Scientist: A helix tryptophan, flanked by acidic residues, sits in the middle of this site on the DinI-like protein Z3305/ECs2939, from prophage CP-933V of Escherichia coli O157:H7.

The target is: MRVEICIAKEKITKMPNGAVDALKEELTRRISKRYDDVEVIVKATSNDGLSVTRTADKDSAKTFVQETLKDTWESADEWFVR

The starting antibody Fv is: VH: EVQLVQSGAEVKKPGSSVKVSCKASGYTDVAPDASWVRQAPGQGLEWMGEIASINSQAYYAQKFQGRVTITADESTSTAYMELSSLRSEDTAVYYCARINHFSRNRSYYWGQGTLVTVSS VL: NFMLTQPHSVSESPGKTVTISCTRSSGSIGSSPVQWYQQRPGSAPTTVIYRNNRRPSGVPDRFSGSIDSSSNSASLTISGLKTEDEADYYCQSYDKELREKVFGGGTKLTVL

This is the structural model for those sequences.
Amino acid sequence: MRVEICIAKEKITKMPNGAVDALKEELTRRISKRYDDVEVIVKATSNDGLSVTRTADKDSAKTFVQETLKDTWESADEWFVR
Amino acid sequence: EVQLVQSGAEVKKPGSSVKVSCKASGYTDVAPDASWVRQAPGQGLEWMGEIASINSQAYYAQKFQGRVTITADESTSTAYMELSSLRSEDTAVYYCARINHFSRNRSYYWGQGTLVTVSS
Amino acid sequence: NFMLTQPHSVSESPGKTVTISCTRSSGSIGSSPVQWYQQRPGSAPTTVIYRNNRRPSGVPDRFSGSIDSSSNSASLTISGLKTEDEADYYCQSYDKELREKVFGGGTKLTVL
Repeated sequence: MRVEICIAKEKITKMPNGAVDALKEELTRRISKRYDDVEVIVKATSNDGLSVTRTADKDSAKTFVQETLKDTWESADEWFVR
Repeated sequence: EVQLVQSGAEVKKPGSSVKVSCKASGYTDVAPDASWVRQAPGQGLEWMGEIASINSQAYYAQKFQGRVTITADESTSTAYMELSSLRSEDTAVYYCARINHFSRNRSYYWGQGTLVTVSS
Repeated sequence: NFMLTQPHSVSESPGKTVTISCTRSSGSIGSSPVQWYQQRPGSAPTTVIYRNNRRPSGVPDRFSGSIDSSSNSASLTISGLKTEDEADYYCQSYDKELREKVFGGGTKLTVL
């Protein structure tokens, strides 16, 4: 499974140092509980975006990844040390 | 310090729409999520919806699906809630709440509230 | 599809300890984090507990939260009760199936 997460540049520049890398690692860990061969890519872009490829059921996988991203974001104090 | 300042009180007629703003001022590390909660006179808190800052995706309570729109403008640090087809039972104080998930002790901010009165 | 049930009111004397319960009707209380909000009359709510048992910056340590799987409930405990703690208190959790935040009905705390 390949997950590509695009974060708008104006948000990424406001994130603490190391937070983007920590987010990528934590997402990989959580998504890997349900999917095999998980690759998570986080990019700074003009607009937010999410794509999920290299999986048989893209709609279910995309829903799961969106929920996981939201849960991971909201629990930053569990996985990110400033 | 971060402050949330909401737009002023409004008096609306049934069938109209209202758009409440919530501007974050002061220094912020990351654009926080924006949730909208209302409270009718003498009643409890009711969640209406939110916009997640990470993906700009809005989530709505089923009760308000089709009548509520929640948006954010990153350049002005302002979130918006628009409620259409207003009825008298929509008379309430509307609160925005914003959360910075990356603060050491997780900063929680609430706006002062916006009274919306719907009268026939 | 669950509800959070709180007592309508509780009261206790200054200096004592009070506990406000929040019981989940279906599914596990532990499946989603519980928040607690304080609202004084005429004021906006403030957050006193997040993610079951954590305090935001500026909240006194006499406020504590817990969950109990056996009763399927969350609890807000206020020790060393002060007259300024007189307020309405709301619990809140998240319904993962509906993608909705759910509030309890609220509890009026009276400090006598």

Colleague: That is Trp73. Target residues have no prefix, H: and L: mark the heavy and light chains, and numbering is sequential along each. All structures and outcomes here are computed predictions, not laboratory measurements. Each trial modifies the template, the best design so far.

Scientist: What do H:V30T and H:S53T do? The valine touches Lys14, Met15 and Trp73, and the serine hydrogen-bonds to Lys11 and Trp73.

Colleague: They are computed to be neutral, so the template stays. H:Thr30 trades some packing for a backbone bond with Lys14, while H:Thr53 trades the Trp73 bond for packing. These exchanges may cancel.

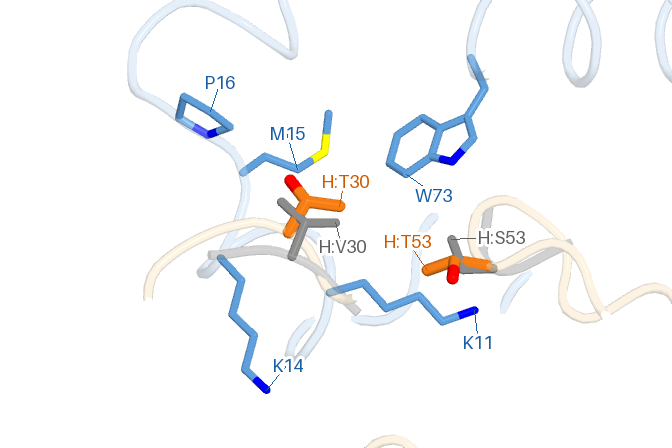
H:V30T and H:S53T near Lys11, Lys14 and Trp73, with old side chains gray, new ones orange and target residues blue. Throughout, dashed lines are the polar contacts of just the one model drawn; a bond that most other predictions lack is treated as absent in the text.

Scientist: And H:N55K with L:R99Y? The asparagine grazes Asp48, and the arginine forms a salt bridge with Glu67.

Colleague: The pair is predicted to diminish binding and is dropped. H:Lys55 lies against Leu69, and L:Tyr99 hydrogen-bonds to Glu67. Either placing charge beside a leucine or losing the bridge could be responsible.

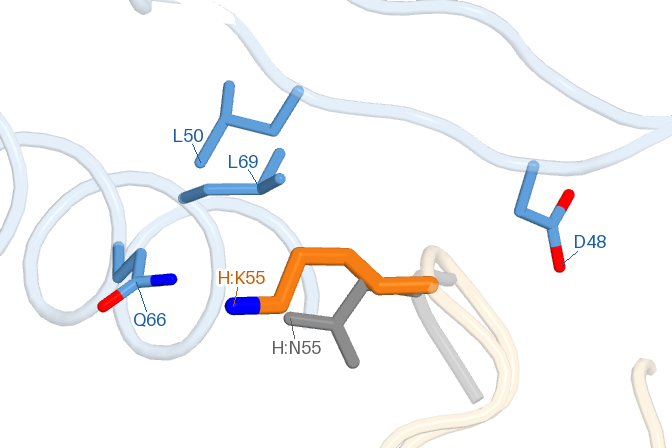
H:N55K beside Asp48, Leu50, Gln66 and Leu69.

Scientist: What about H:V30T with L:R99N, changing that valine by Met15 and that partner of Glu67?

Colleague: Predicted binding is about the same, and neither is kept. H:Thr30 touches Met15, while L:Asn99 hardly reaches Glu67, suggesting that the bridge is dispensable.

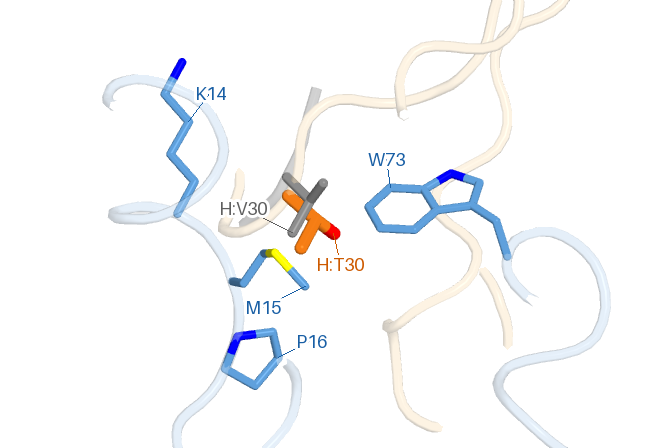
H:V30T beside Lys14, Met15, Pro16 and Trp73.

Scientist: H:Asp33 hydrogen-bonds to Trp73 but sits near the equally negative Glu74. How does H:D33L fare?

Colleague: It is computed to be neutral, leaving the template in place. Leucine rests against Glu74, and relief from repulsion may offset the lost bond.

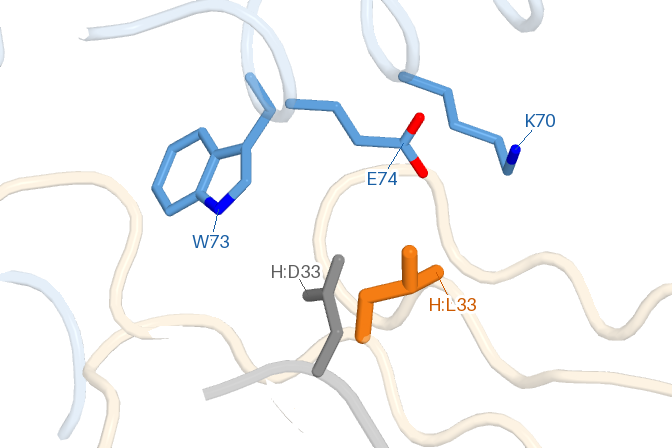
H:D33L beside Lys70, Trp73 and Glu74.

Scientist: And H:D29E with H:F102Y? The aspartate brushes Lys14, while the phenylalanine nestles among Pro16, Ala19, Trp73, Ala76, Trp79 and Phe80.

Colleague: No real change is predicted, so both are set aside. H:Tyr102 retains just Pro16 and Trp73, but H:Glu29 pairs with Arg82, perhaps compensating.

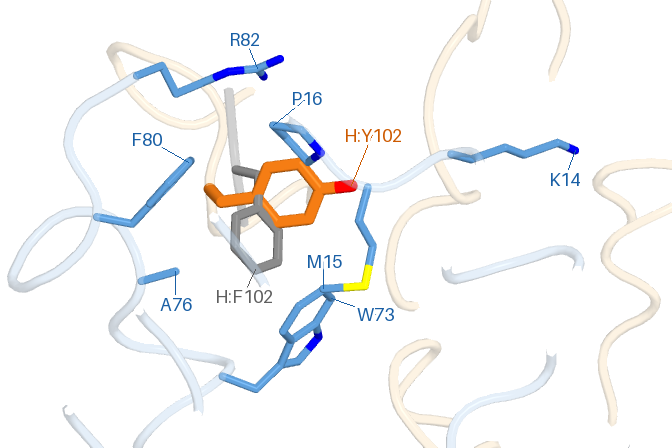
H:F102Y beside Pro16, Trp73, Phe80 and Arg82.

Scientist: H:Arg106 bridges to Asp77 and bonds to the Glu74 backbone. What does H:R106H do?

Colleague: This replacement leaves predicted binding level and isn't adopted. Histidine only skims both residues, so those interactions may contribute little here.

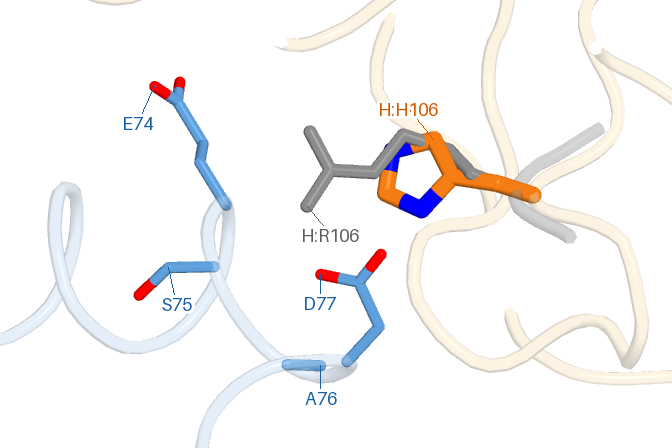
H:R106H beside Glu74 and Asp77.

Scientist: Suppose that position takes H:R106K, alongside L:R51N. L:Arg51 pairs with Asp77 and Glu78.

Colleague: That is computed to be slightly favorable and becomes the template. H:Lys106 preserves the arginine's interactions and also leans on Asp77, while L:Asn51 loses its bridges. The contacts don't clearly explain the gain, and neither replacement is isolated.

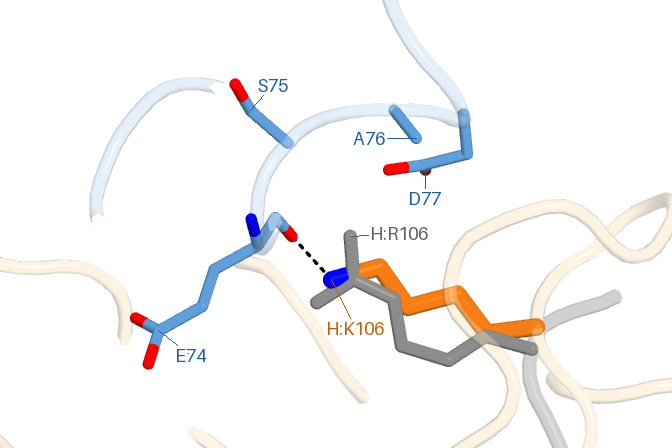
H:R106K beside Glu74, Ser75, Ala76 and Asp77.

Scientist: What of H:Q57S with H:K106R? The glutamine grazes Gln66, and the lysine holds Glu74 and Asp77.

Colleague: This trial is predicted to diminish binding greatly, so the template stands. H:Ser57 still grazes Gln66, and H:Arg106 keeps Asp77 but lacks the Glu74 bond. Elsewhere, contacts with Lys11 and Ala19 disappear. Such modest shifts don't explain so large a drop.

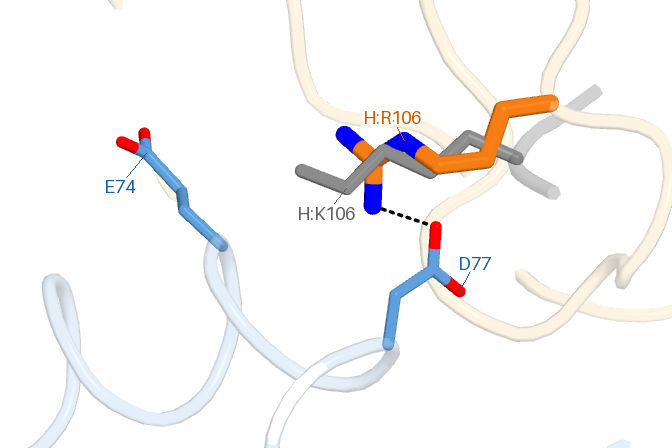
H:K106R beside Glu74 and Asp77.

Scientist: And H:N55L with L:N51R? H:Asn55 now hydrogen-bonds to Gln66, and L:Asn51 scarcely meets Glu78.

Colleague: Together they are predicted to boost binding, and both carry forward. H:Leu55 settles against Gly49, Leu50 and Leu69, while L:Arg51 regains its bridges to Asp77 and Glu78. Nonpolar packing and charge pairing could each contribute.

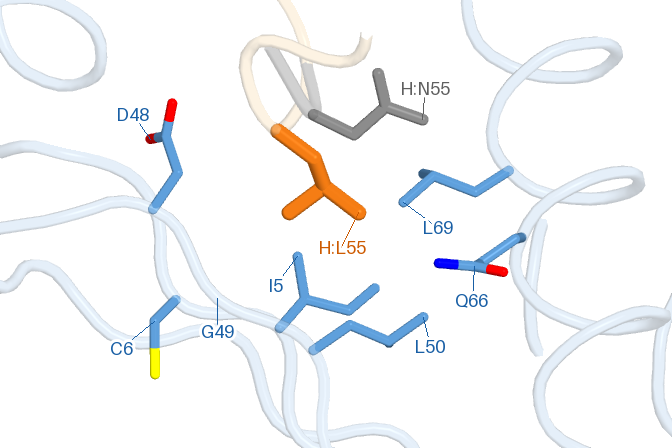
H:N55L beside Gly49, Leu50, Gln66 and Leu69.

Scientist: L:Arg54 forms a salt bridge with Glu78. What happens with L:R54Y?

Colleague: The computed effect is negligible, and arginine stays. Tyrosine makes only glancing contact with Glu78, but L:Arg51 still pairs with it, which may cushion the loss.

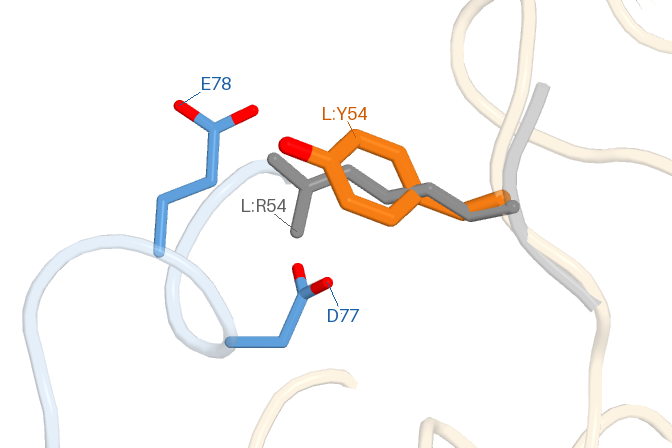
L:R54Y beside Asp77 and Glu78.

Scientist: How about H:D29K with H:H101R? The aspartate brushes Lys14. The histidine lies against Trp73 and Glu74, with bonds to the Glu74 and Asp77 backbones.

Colleague: The combination is computed to be unfavorable and is discarded. H:Lys29 hardly engages the target, and H:Arg101 keeps the packing without those bonds. Positive charge near Lys14, or a poorer fit for arginine, might be the cause.

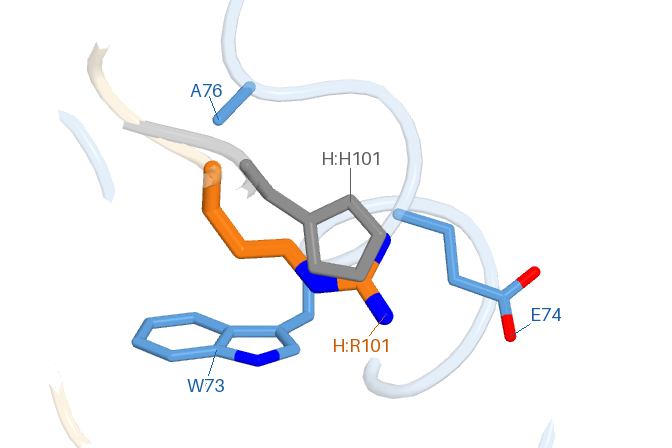
H:H101R beside Trp73, Glu74 and Ala76.

Scientist: Starting from those same contacts, what do H:D29P and H:H101Y give?

Colleague: Little difference in predicted binding, so the template holds. H:Pro29 makes a backbone bond with Met15. H:Tyr101 keeps the packing and also loses histidine's bonds, so their loss alone probably doesn't explain the previous trial.

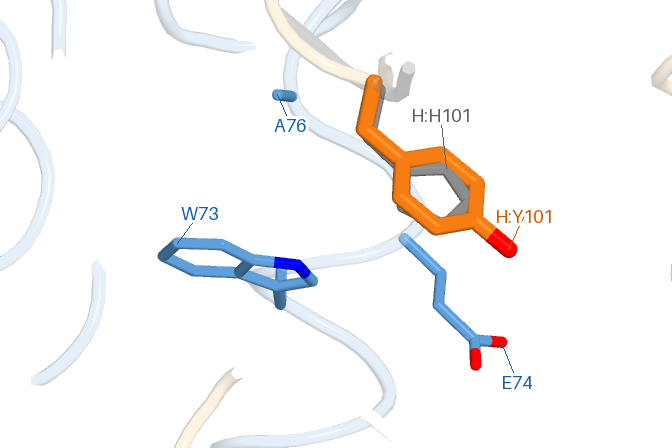
H:H101Y beside Trp73, Glu74 and Ala76.

Scientist: And H:I54F with L:R99A? The isoleucine touches Ile7, Leu69 and Trp73, and the arginine pairs with Glu67.

Colleague: These are predicted to diminish binding, and neither is retained. H:Phe54 additionally reaches Ile5 and Leu23, but H:Leu55 loses Leu50, and L:Ala99 has no lasting contact. Since the Glu67 bridge looks dispensable from the earlier trial, crowding by the ring is plausible, though unproven.

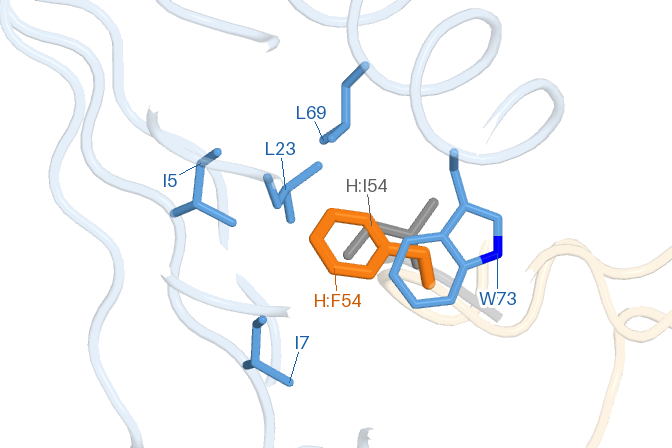
H:I54F beside Ile5, Ile7, Leu23, Leu69 and Trp73.

Scientist: H:Ala52 has no consistent contact with the target. What does H:A52L do?

Colleague: It is computed to be favorable and joins the template. Leucine reaches Lys70, and H:Leu55 picks up Ile5. A lysine has a long hydrocarbon stem, so the larger side chain probably fills empty space alongside it.

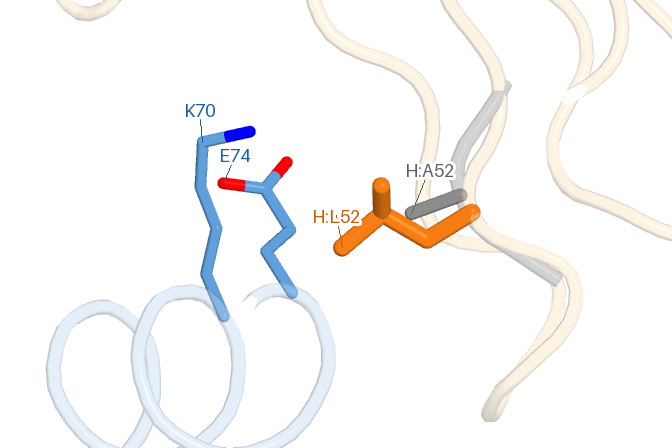
H:A52L beside Lys70 and Glu74.

Scientist: H:Leu55 now touches Ile5, Asp48, Gly49 and Leu69. What about H:L55K?

Colleague: Lysine is predicted to diminish binding, so leucine remains. Only the Leu69 contact survives, and neighboring H:Ser56 loses its bonds to Lys11 and Asp48. This lone replacement suggests that the patch prefers a nonpolar partner, consistent with both earlier trials here.

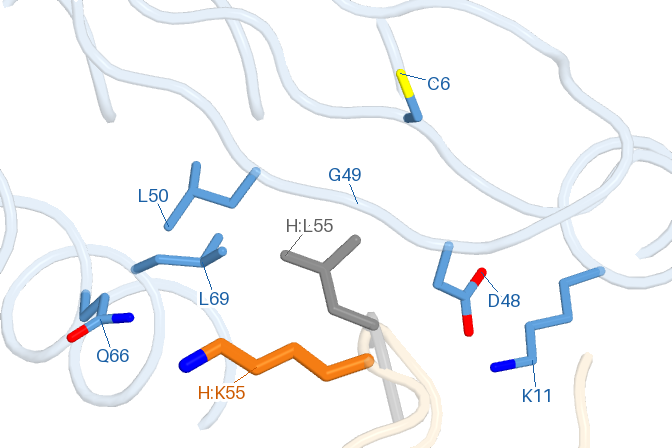
H:L55K beside Lys11, Asp48, Gly49 and Leu69.

Scientist: And H:L52V with L:R51K? The leucine rests on Lys70, while the arginine now touches Ser75 and bridges to Asp71 and Glu78.

Colleague: They are computed to be neutral and aren't kept. H:Val52 still reaches Lys70, and L:Lys51 pairs with Asp77 and Glu78. Preserving each side chain's character seems sufficient.

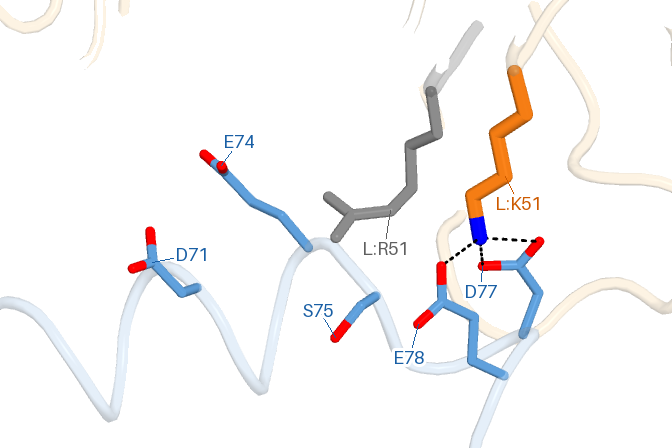
L:R51K beside Asp71, Ser75, Asp77 and Glu78.

Scientist: In this template, L:Arg54 bridges to both Asp77 and Glu78. How does L:R54Y fare here?

Colleague: It is computed to be slightly unfavorable and is left out. Tyrosine finds no stable contact. The arginine has more charge pairing to lose than before, which may explain the difference.

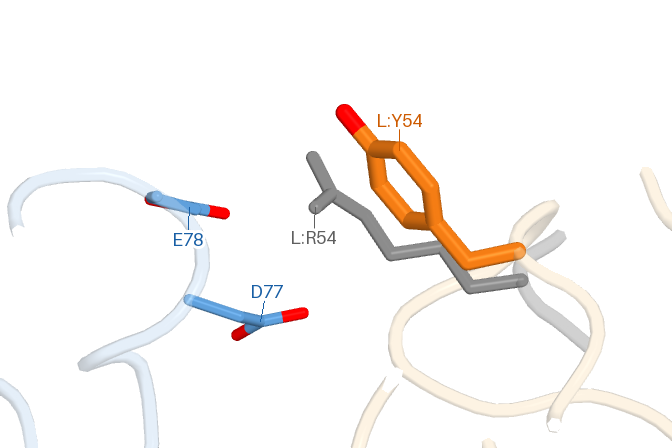
L:R54Y beside Asp77 and Glu78.

Scientist: What about H:A31L, H:F102L and L:Y94E together? The alanine lacks a steady partner, the phenylalanine occupies the patch around Pro16 and Trp73, and the tyrosine touches Lys70 and bonds to Glu67.

Colleague: The trio is predicted to boost binding slightly and is adopted. H:Leu31 meets Lys11, Met15 and Trp73, while H:Leu102 keeps Pro16, Trp73 and Phe80. L:Glu94 bridges to Lys70, though close to the negative Asp71 and Glu74. New contacts may narrowly outweigh those lost, but no single replacement can take credit.

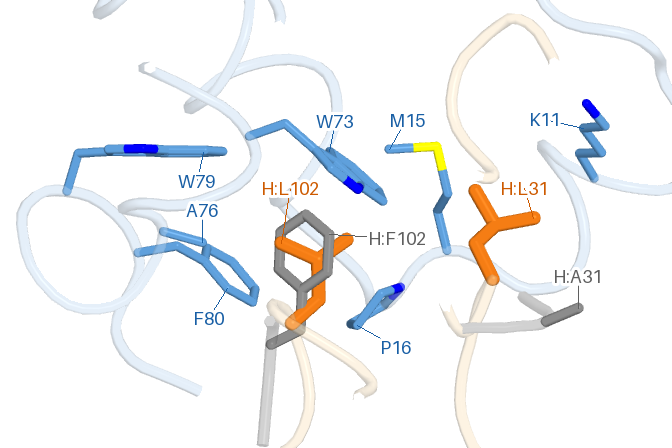
H:F102L and H:A31L beside Lys11, Met15, Pro16, Trp73 and Phe80.

Scientist: Which design is best overall?

Colleague: That last one, with the sequence: VH: EVQLVQSGAEVKKPGSSVKVSCKASGYTDVLPDASWVRQAPGQGLEWMGEILSILSQAYYAQKFQGRVTITADESTSTAYMELSSLRSEDTAVYYCARINHLSRNKSYYWGQGTLVTVSS VL: NFMLTQPHSVSESPGKTVTISCTRSSGSIGSSPVQWYQQRPGSAPTTVIYRNNRRPSGVPDRFSGSIDSSSNSASLTISGLKTEDEADYYCQSEDKELREKVFGGGTKLTVL

It carries H:A31L, H:A52L, H:N55L, H:F102L, H:R106K and L:Y94E. Together they are predicted to boost binding greatly over the start, and the interface is modelled with confidence.

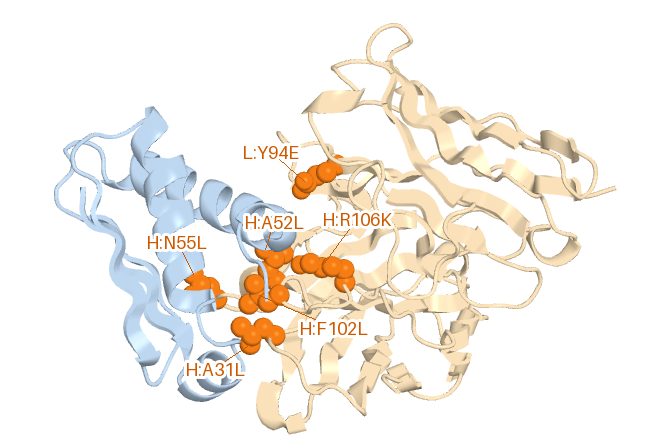
The final complex, with the target pale blue, the binder pale orange and side chains that differ from the start as orange spheres.

Scientist: So what does this target want from a binder?

Colleague: The predictions favor a nonpolar center with a charged rim. H:Leu31, H:Ile54, H:His101 and H:Leu102 surround Trp73. The clearest evidence supports aliphatic side chains at H:52, against Lys70, and at H:55, against Ile5 and Leu69. At the rim, positive residues at L:51, L:54 and H:106 suit the acidic patch of Asp77 and Glu78, although individual bridges are often expendable. H:Glu50 and L:Glu94 pair with Lys70.

The predictions argue against lysine at H:55 and, mildly, tyrosine at L:54. Also best avoided are H:Q57S with H:K106R, H:D29K with H:H101R, and H:I54F with L:R99A, though within each pair the responsible replacement remains uncertain.